Engineer: The target is a GGDEF domain-containing protein from Nitrobacteraceae: MNDLHAWLSQQHHGLRTFRTFQQKLETLGRDDPAQRGLCRLLSGLVGSYIEAFDEAPLPVEIAEGAYHRLLTLVESIDLNADAHRRLADINRVAESRLWR

The starting minibinder is: SLFEGLSPEERKQLRDKLLLFIDFHLHNFAVTLIQIAKKKGASEEIIQEMKAMRKEYQGRLEKAFDAGDTEAHLAIAREFIERFTELFKKALGQ

Predicted starting complex, target first:
Amino acid sequence: MNDLHAWLSQQHHGLRTFRTFQQKLETLGRDDPAQRGLCRLLSGLVGSYIEAFDEAPLPVEIAEGAYHRLLTLVESIDLNADAHRRLADINRVAESRLWR
Amino acid sequence: SLFEGLSPEERKQLRDKLLLFIDFHLHNFAVTLIQIAKKKGASEEIIQEMKAMRKEYQGRLEKAFDAGDTEAHLAIAREFIERFTELFKKALGQ
């Protein structure tokens, strides 16, 4: 969804941004069954990153990299797209990593 | 002085960036000190106190930031540094 990308593009690269984005994804997936699979995959990707660094030091290079990777990934996705585009986006998310 | 010549919007953006920069480094500060305390053999009880304090202040910093209360945000950050440093010294037996 363009609204999620627009919001994300204005955020700082701290973990707070990723937690809030995950909440927005969970809300969108709950409210839109057609987007639910993609939202769940994105939420899992973001959740793995949060879990890795919530109680560990987060080097600025990793934080900036993760933010830009997420921003680029979301820019490439149309969360309101038809079934063909959603499948392609699901596969792109499944092969993505936010860090190492 | 640093803010002289900036629009209200530019001042807000700079303040927000500064506050989020502080919070980013407070996270790394706190989790690094917890790791050091663990390495030095601090009791599990003190380690859990450090973890609880970090989470409490993280919530307070986020609340102050969301409220736009820069003065409170900075005061909470200073208070955290002081109290967390004392707890860390206690964890090391100092």

Analyst: The structures, and the binding outcomes drawn from them, are all computed rather than measured.

Engineer: Rate the binder mutation His27Asp: helps, hurts, or neutral?

Analyst: It hurts predicted binding badly and is dropped. His27, on the binder's first helix, hydrogen-bonds to the backbone of target Phe53 and Ala56 and rests against target Asp54. The variant has no reliable modelled pose, but aspartate plausibly loses those bonds and brings negative charge to an acidic loop.

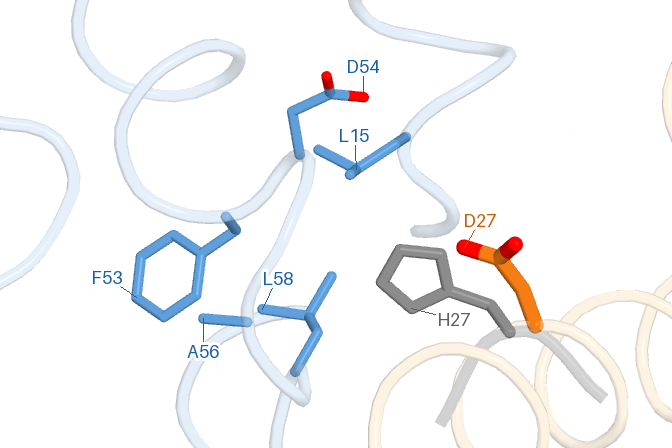
His27Asp, with the old side chain gray, the new one orange, and target residues including Phe53, Asp54 and Ala56 blue. Dashes in these pictures mark polar contacts in a single prediction; only those that persist from model to model count as bonds in the text.

Engineer: Does Leu20Gln make this a better binder?

Analyst: Yes, it is predicted to, and this becomes the parent sequence. Leucine on the first helix lies against target His12. Glutamine keeps that contact and adds a hydrogen bond to target Thr17, so an amide seems to suit this polar patch. Binder Gln58 also comes to rest on target Arg19.

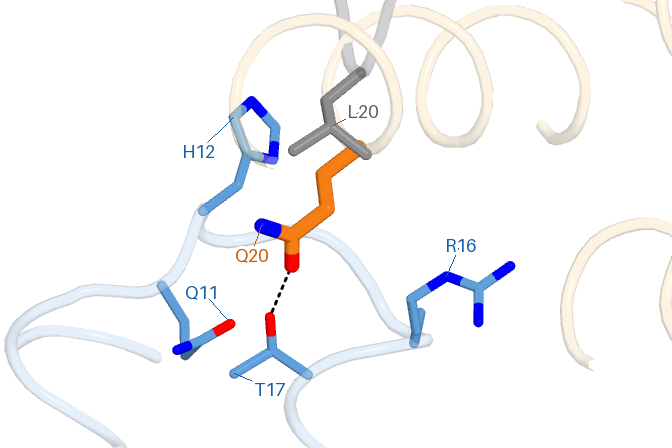
Leu20Gln beside target His12 and Thr17.

Engineer: True or false: His27Asn/Arg54Tyr/Gln58His weakens binding.

Analyst: True, predicted binding is far weaker, so the parent sequence stays. The mutations replace His27 with its backbone bonds, binder Arg54 with its salt bridge to target Asp54, and Gln58 with its contact to target Arg19. No dependable pose emerges, and the blame can't be divided among them.

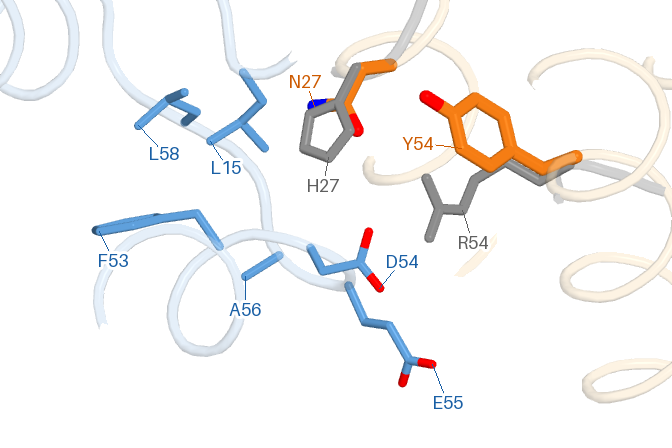
His27Asn/Arg54Tyr laid onto the parent sequence's pose, near target Phe53, Asp54 and Ala56.

Engineer: With Glu62Asp, does the binder become less sticky toward the target?

Analyst: No, it is predicted to be stickier, and the mutation is kept. On the second helix, glutamate touches target Arg16 and forms a salt bridge with target Arg19. The shorter aspartate pairs with both. That may help in this particular sequence, though it doesn't establish that both bridges are needed.

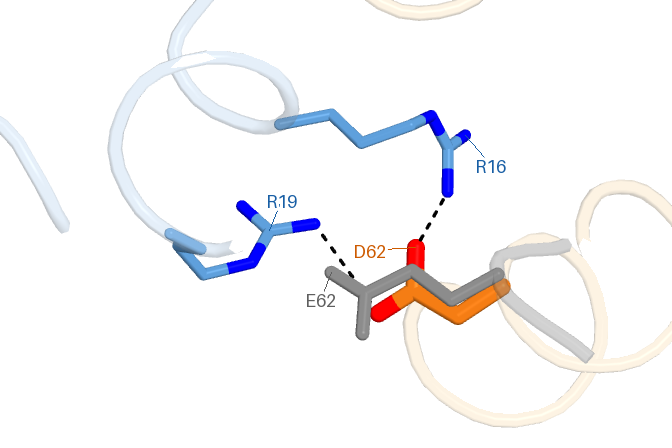
Glu62Asp with target Arg16 and Arg19.

Engineer: How does Gln58Tyr rate: helpful, harmful, or neutral?

Analyst: Harmful in the prediction, so Gln58 stays. Glutamine on the second helix lies against target Arg19, which tyrosine only grazes. Binder Asp62 loses its bridge to that arginine, while binder Lys17 gains contact with target Gln11. The rigid ring may fit this spot less well.

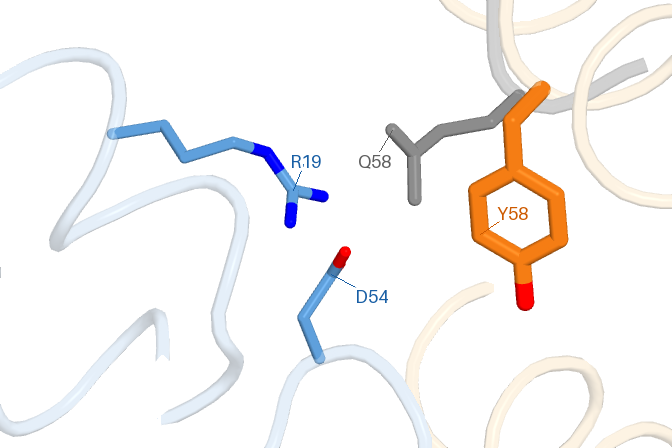
Gln58Tyr near target Arg19 and Asp54.

Engineer: Does Gln20Tyr/His27Glu/Gln58Met improve the binder?

Analyst: No, it is predicted to be far worse and is discarded. Tyr20 lies along target His12, His13 and Gly14 but lacks the bond to Thr17. Glu27 trades histidine's backbone bonds for a salt bridge with target Arg19, which Met58 hardly reaches. The lost hydrogen bonds are plausible causes, but this step isolates none.

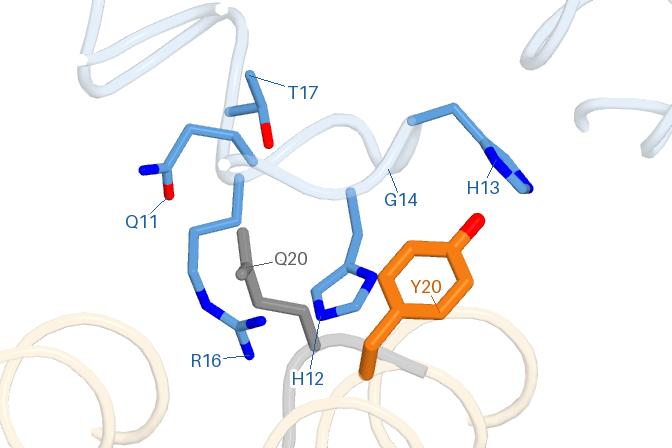
Gln20Tyr with target His12, His13, Gly14 and Thr17.

Engineer: True or false: Arg54Ser makes a weaker binder.

Analyst: True, modelled binding weakens, and arginine stays. From the second helix, binder Arg54 holds target Asp54 through both a salt bridge and a backbone hydrogen bond. Serine, probably too short, makes no lasting contact. A new hydrogen bond from binder Gln58 to target Arg19 apparently doesn't compensate.

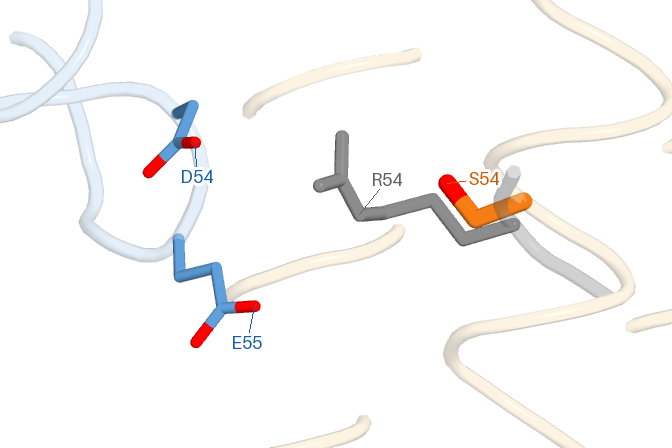
Arg54Ser opposite target Asp54 and Glu55.

Engineer: With Gln20Tyr/Asp62Gln/Phe65His, is the binder less sticky?

Analyst: Yes, far less by prediction, so the parent sequence stands. Tyr20 hydrogen-bonds to target His13 instead of Thr17, and binder Phe24 loses target His12, as in the earlier step containing Tyr20. Gln62 touches target Arg16 without either salt bridge, and His65 meets Arg16 as phenylalanine does. No single mutation can be blamed.

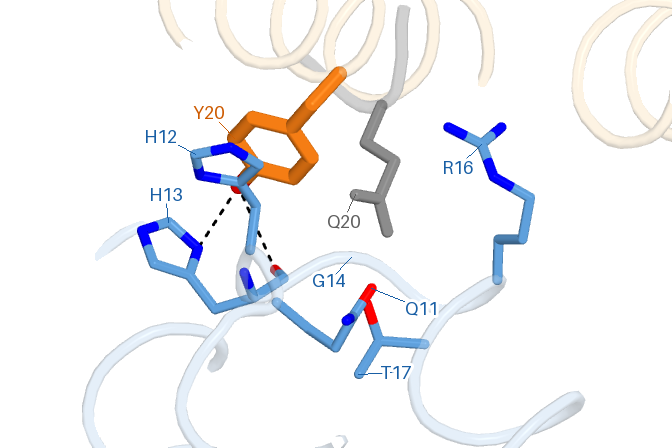
Gln20Tyr among target Gln11, His12, His13 and Thr17.

Engineer: Rate Val31Leu: helps, hurts, or neutral?

Analyst: Neutral, as computed, and valine stays. Either side chain sits on the first helix against target Glu55, Ala56 and Pro57, so the extra carbon seems to add little. Nearby salt bridges reshuffle: binder Arg54 and Lys55 take over target Glu55 from binder Lys51, and Arg54 loses its bridge to target Asp54.

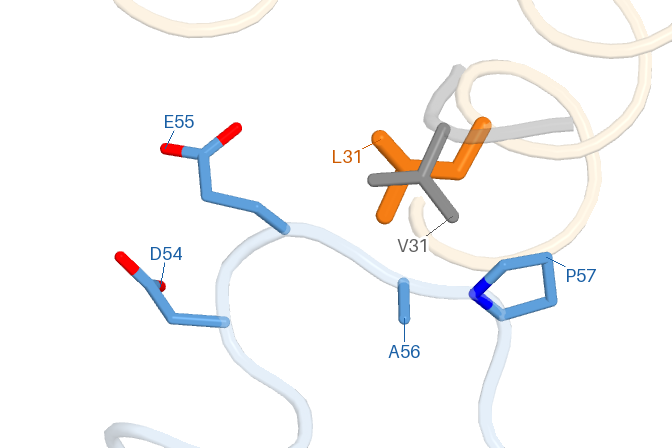
Val31Leu beside target Glu55, Ala56 and Pro57.

Engineer: Does Asp23Leu make a better binder?

Analyst: No, predicted binding is about the same, and it isn't kept. Aspartate on the first helix forms a salt bridge with target Arg16, whereas leucine simply leans on it. Binder Asp66 picks up a bridge to that arginine, which may offset the loss.

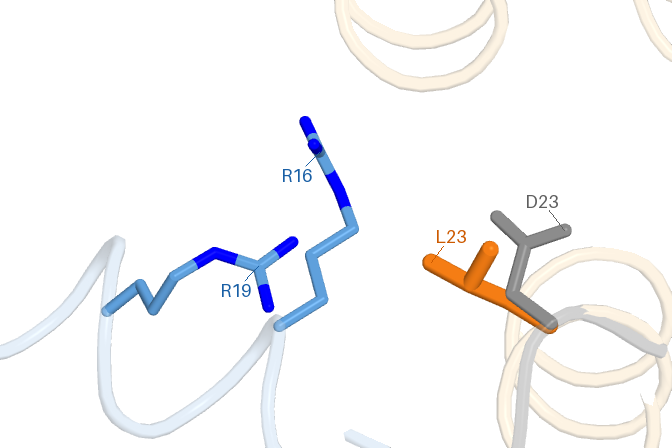
Asp23Leu near target Arg16 and Arg19.

Engineer: True or false: His27Ser weakens the hold on the target.

Analyst: True, the predicted hold is weaker, so histidine remains. Serine keeps no steady contact, giving up the backbone bonds to target Phe53 and Ala56 and the packing against Leu15 and Asp54. It can hydrogen-bond, but probably can't reach that far.

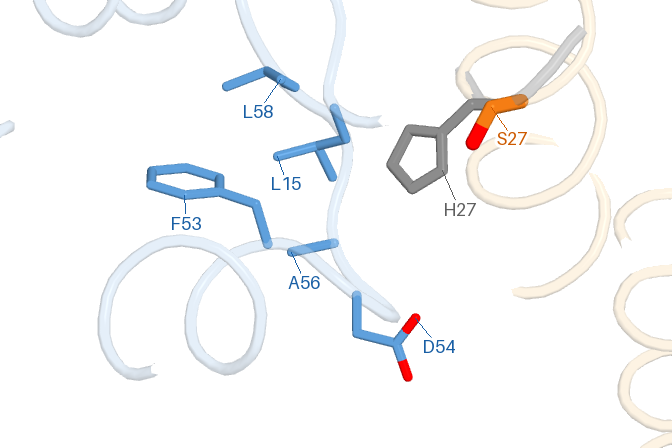
His27Ser with target Leu15, Phe53, Asp54 and Ala56.

Engineer: Does Gln13Val/Phe21Ser/Phe65Ile leave the binder less sticky?

Analyst: No, it is modelled as stickier and becomes the parent sequence. On the first helix, Val13 rests against target Gln10 in place of a hydrogen bond, and Ser21 settles against target His12, which phenylalanine only brushes. On the second, Ile65 keeps the contact with target Arg16.

Binder Lys17 now meets target Gln10 and Gln11, and binder Gln20 bonds to Gln11, although binder Asp23 loses its bridge to Arg16. The smaller side chains may allow a closer fit, but the credit belongs to the set.

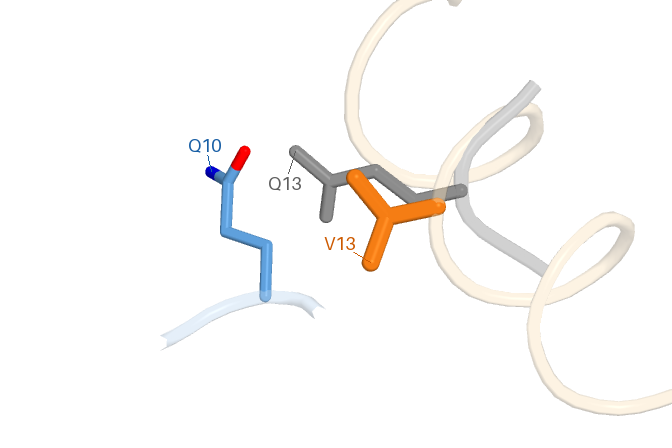
Gln13Val beside target Gln10.

Engineer: Does His27Val help, hurt, or do neither?

Analyst: It hurts predicted binding and is dropped. Valine's side chain cannot make histidine's hydrogen bonds to the target backbone, and it finds no stable contact. Binder Gln20 also loses its bonds to target Gln11 and Thr17, suggesting that His27 helps seat the first helix.

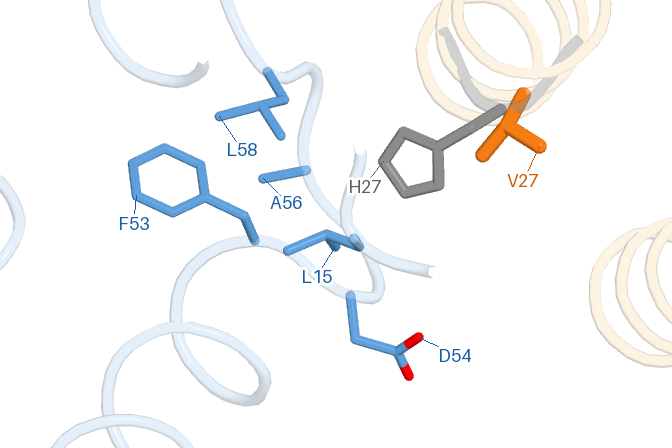
His27Val near target Phe53, Asp54 and Ala56.

Engineer: Does going back with Asp62Glu make the binder better?

Analyst: No, it's much the same in the prediction, so aspartate stays. Glutamate still touches target Arg16 but bridges only Arg19. Aspartate's earlier advantage doesn't show here, perhaps because binder Asp66 also pairs with Arg16 in this parent sequence.

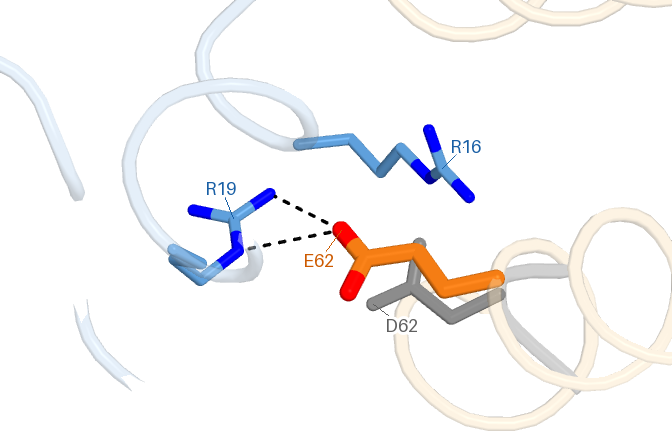
Asp62Glu opposite target Arg16 and Arg19.

Engineer: True or false: Ser21Gln makes binding weaker.

Analyst: False; predicted binding barely shifts, and serine stays. Glutamine keeps the contact with target His12 and adds a hydrogen bond to it, while binder Gln20 loses its bond to target Gln11. The gain and loss may cancel.

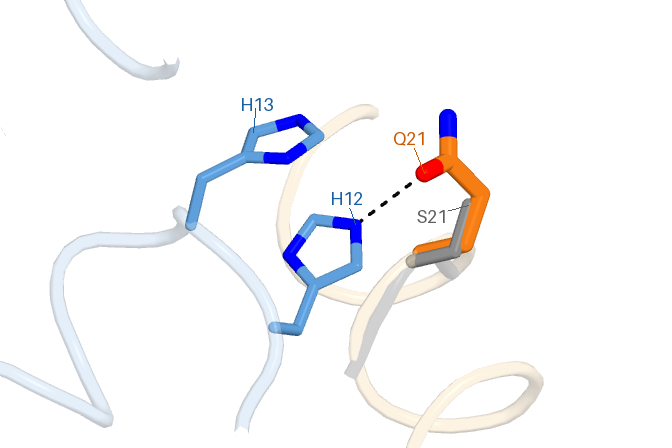
Ser21Gln beside target His12 and His13.

Engineer: With His27Glu alone, does the binder become less sticky?

Analyst: Yes, it is expected to be less sticky, so the parent sequence is unchanged. Histidine's bonds to the backbone of target Phe53 and Ala56 disappear, and the new carboxylate sits close to target Asp54. Repulsion probably adds to the cost of the missing bonds.

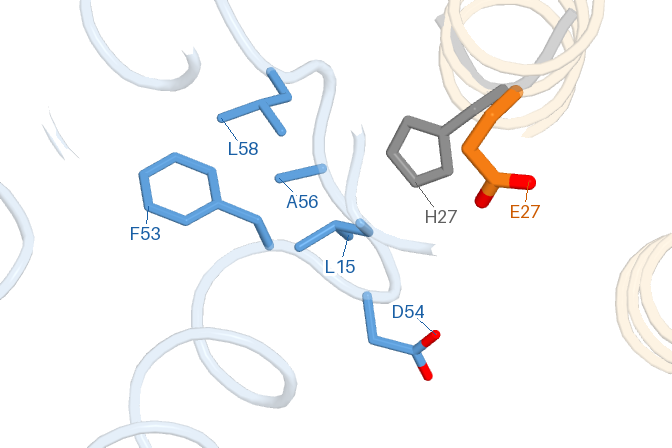
His27Glu with target Phe53, Asp54 and Ala56.

Engineer: Rate Asp62Tyr: helps, hurts, or neutral?

Analyst: Neutral by prediction, and it isn't carried forward. Tyrosine lies against target Arg16 with neither of aspartate's salt bridges, and binder Gln58 loses target Arg19. The contacts don't explain why this costs so little. It also cautions against blaming the Gln58Tyr result on lost Arg19 contacts alone.

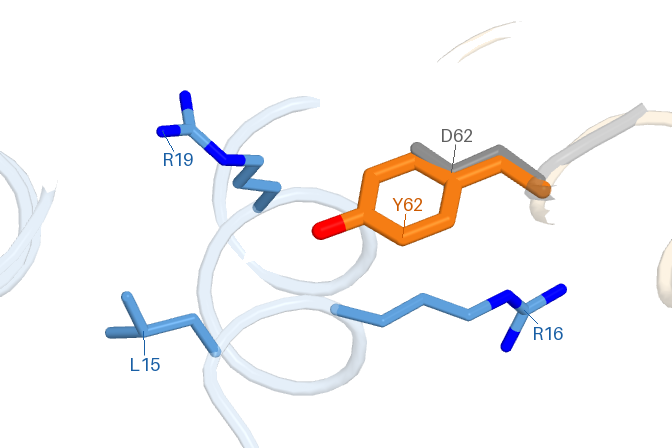
Asp62Tyr near target Leu15, Arg16 and Arg19.

Engineer: Which design comes out best overall?

Analyst: The one carrying Gln13Val/Leu20Gln/Phe21Ser/Glu62Asp/Phe65Ile, with a confidently modelled interface and far better predicted binding than the start: SLFEGLSPEERKVLRDKLLQSIDFHLHNFAVTLIQIAKKKGASEEIIQEMKAMRKEYQGRLDKAIDAGDTEAHLAIAREFIERFTELFKKALGQ

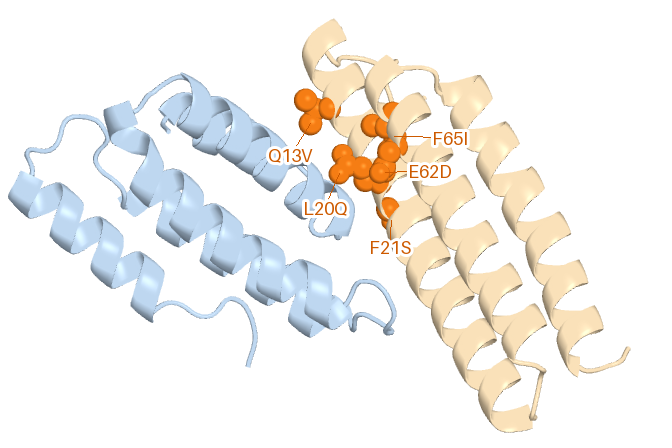
The final complex, with the target pale blue, the binder pale orange, and side chains that differ from the start as orange spheres.

Engineer: What does this target want from a binder?

Analyst: At the target's acidic loop, the predictions favor histidine at binder position 27 to bond with the backbone, and arginine at 54 to pair with target Asp54. Binder Lys51 and Lys55 add complementary charge, Asn28 bonds to the backbone of target Leu58, and binder Phe24 covers target Leu58, Val60 and Ala63, though no step tests those four. Valine and leucine both serve at binder position 31.

Facing target Gln10 through Thr17, they favor a hydrogen-bonding glutamine at binder position 20, along with Val13, Ser21 and Ile65 as a group. Binder acids pair with target Arg16 and Arg19, but those at 23 and 62 each prove replaceable in the sequence where they are changed alone.

The predictions disfavor acidic or small replacements for binder His27, serine at 54 and tyrosine at 58. Tyrosine at 20 is suspect too, although it appears only alongside other mutations.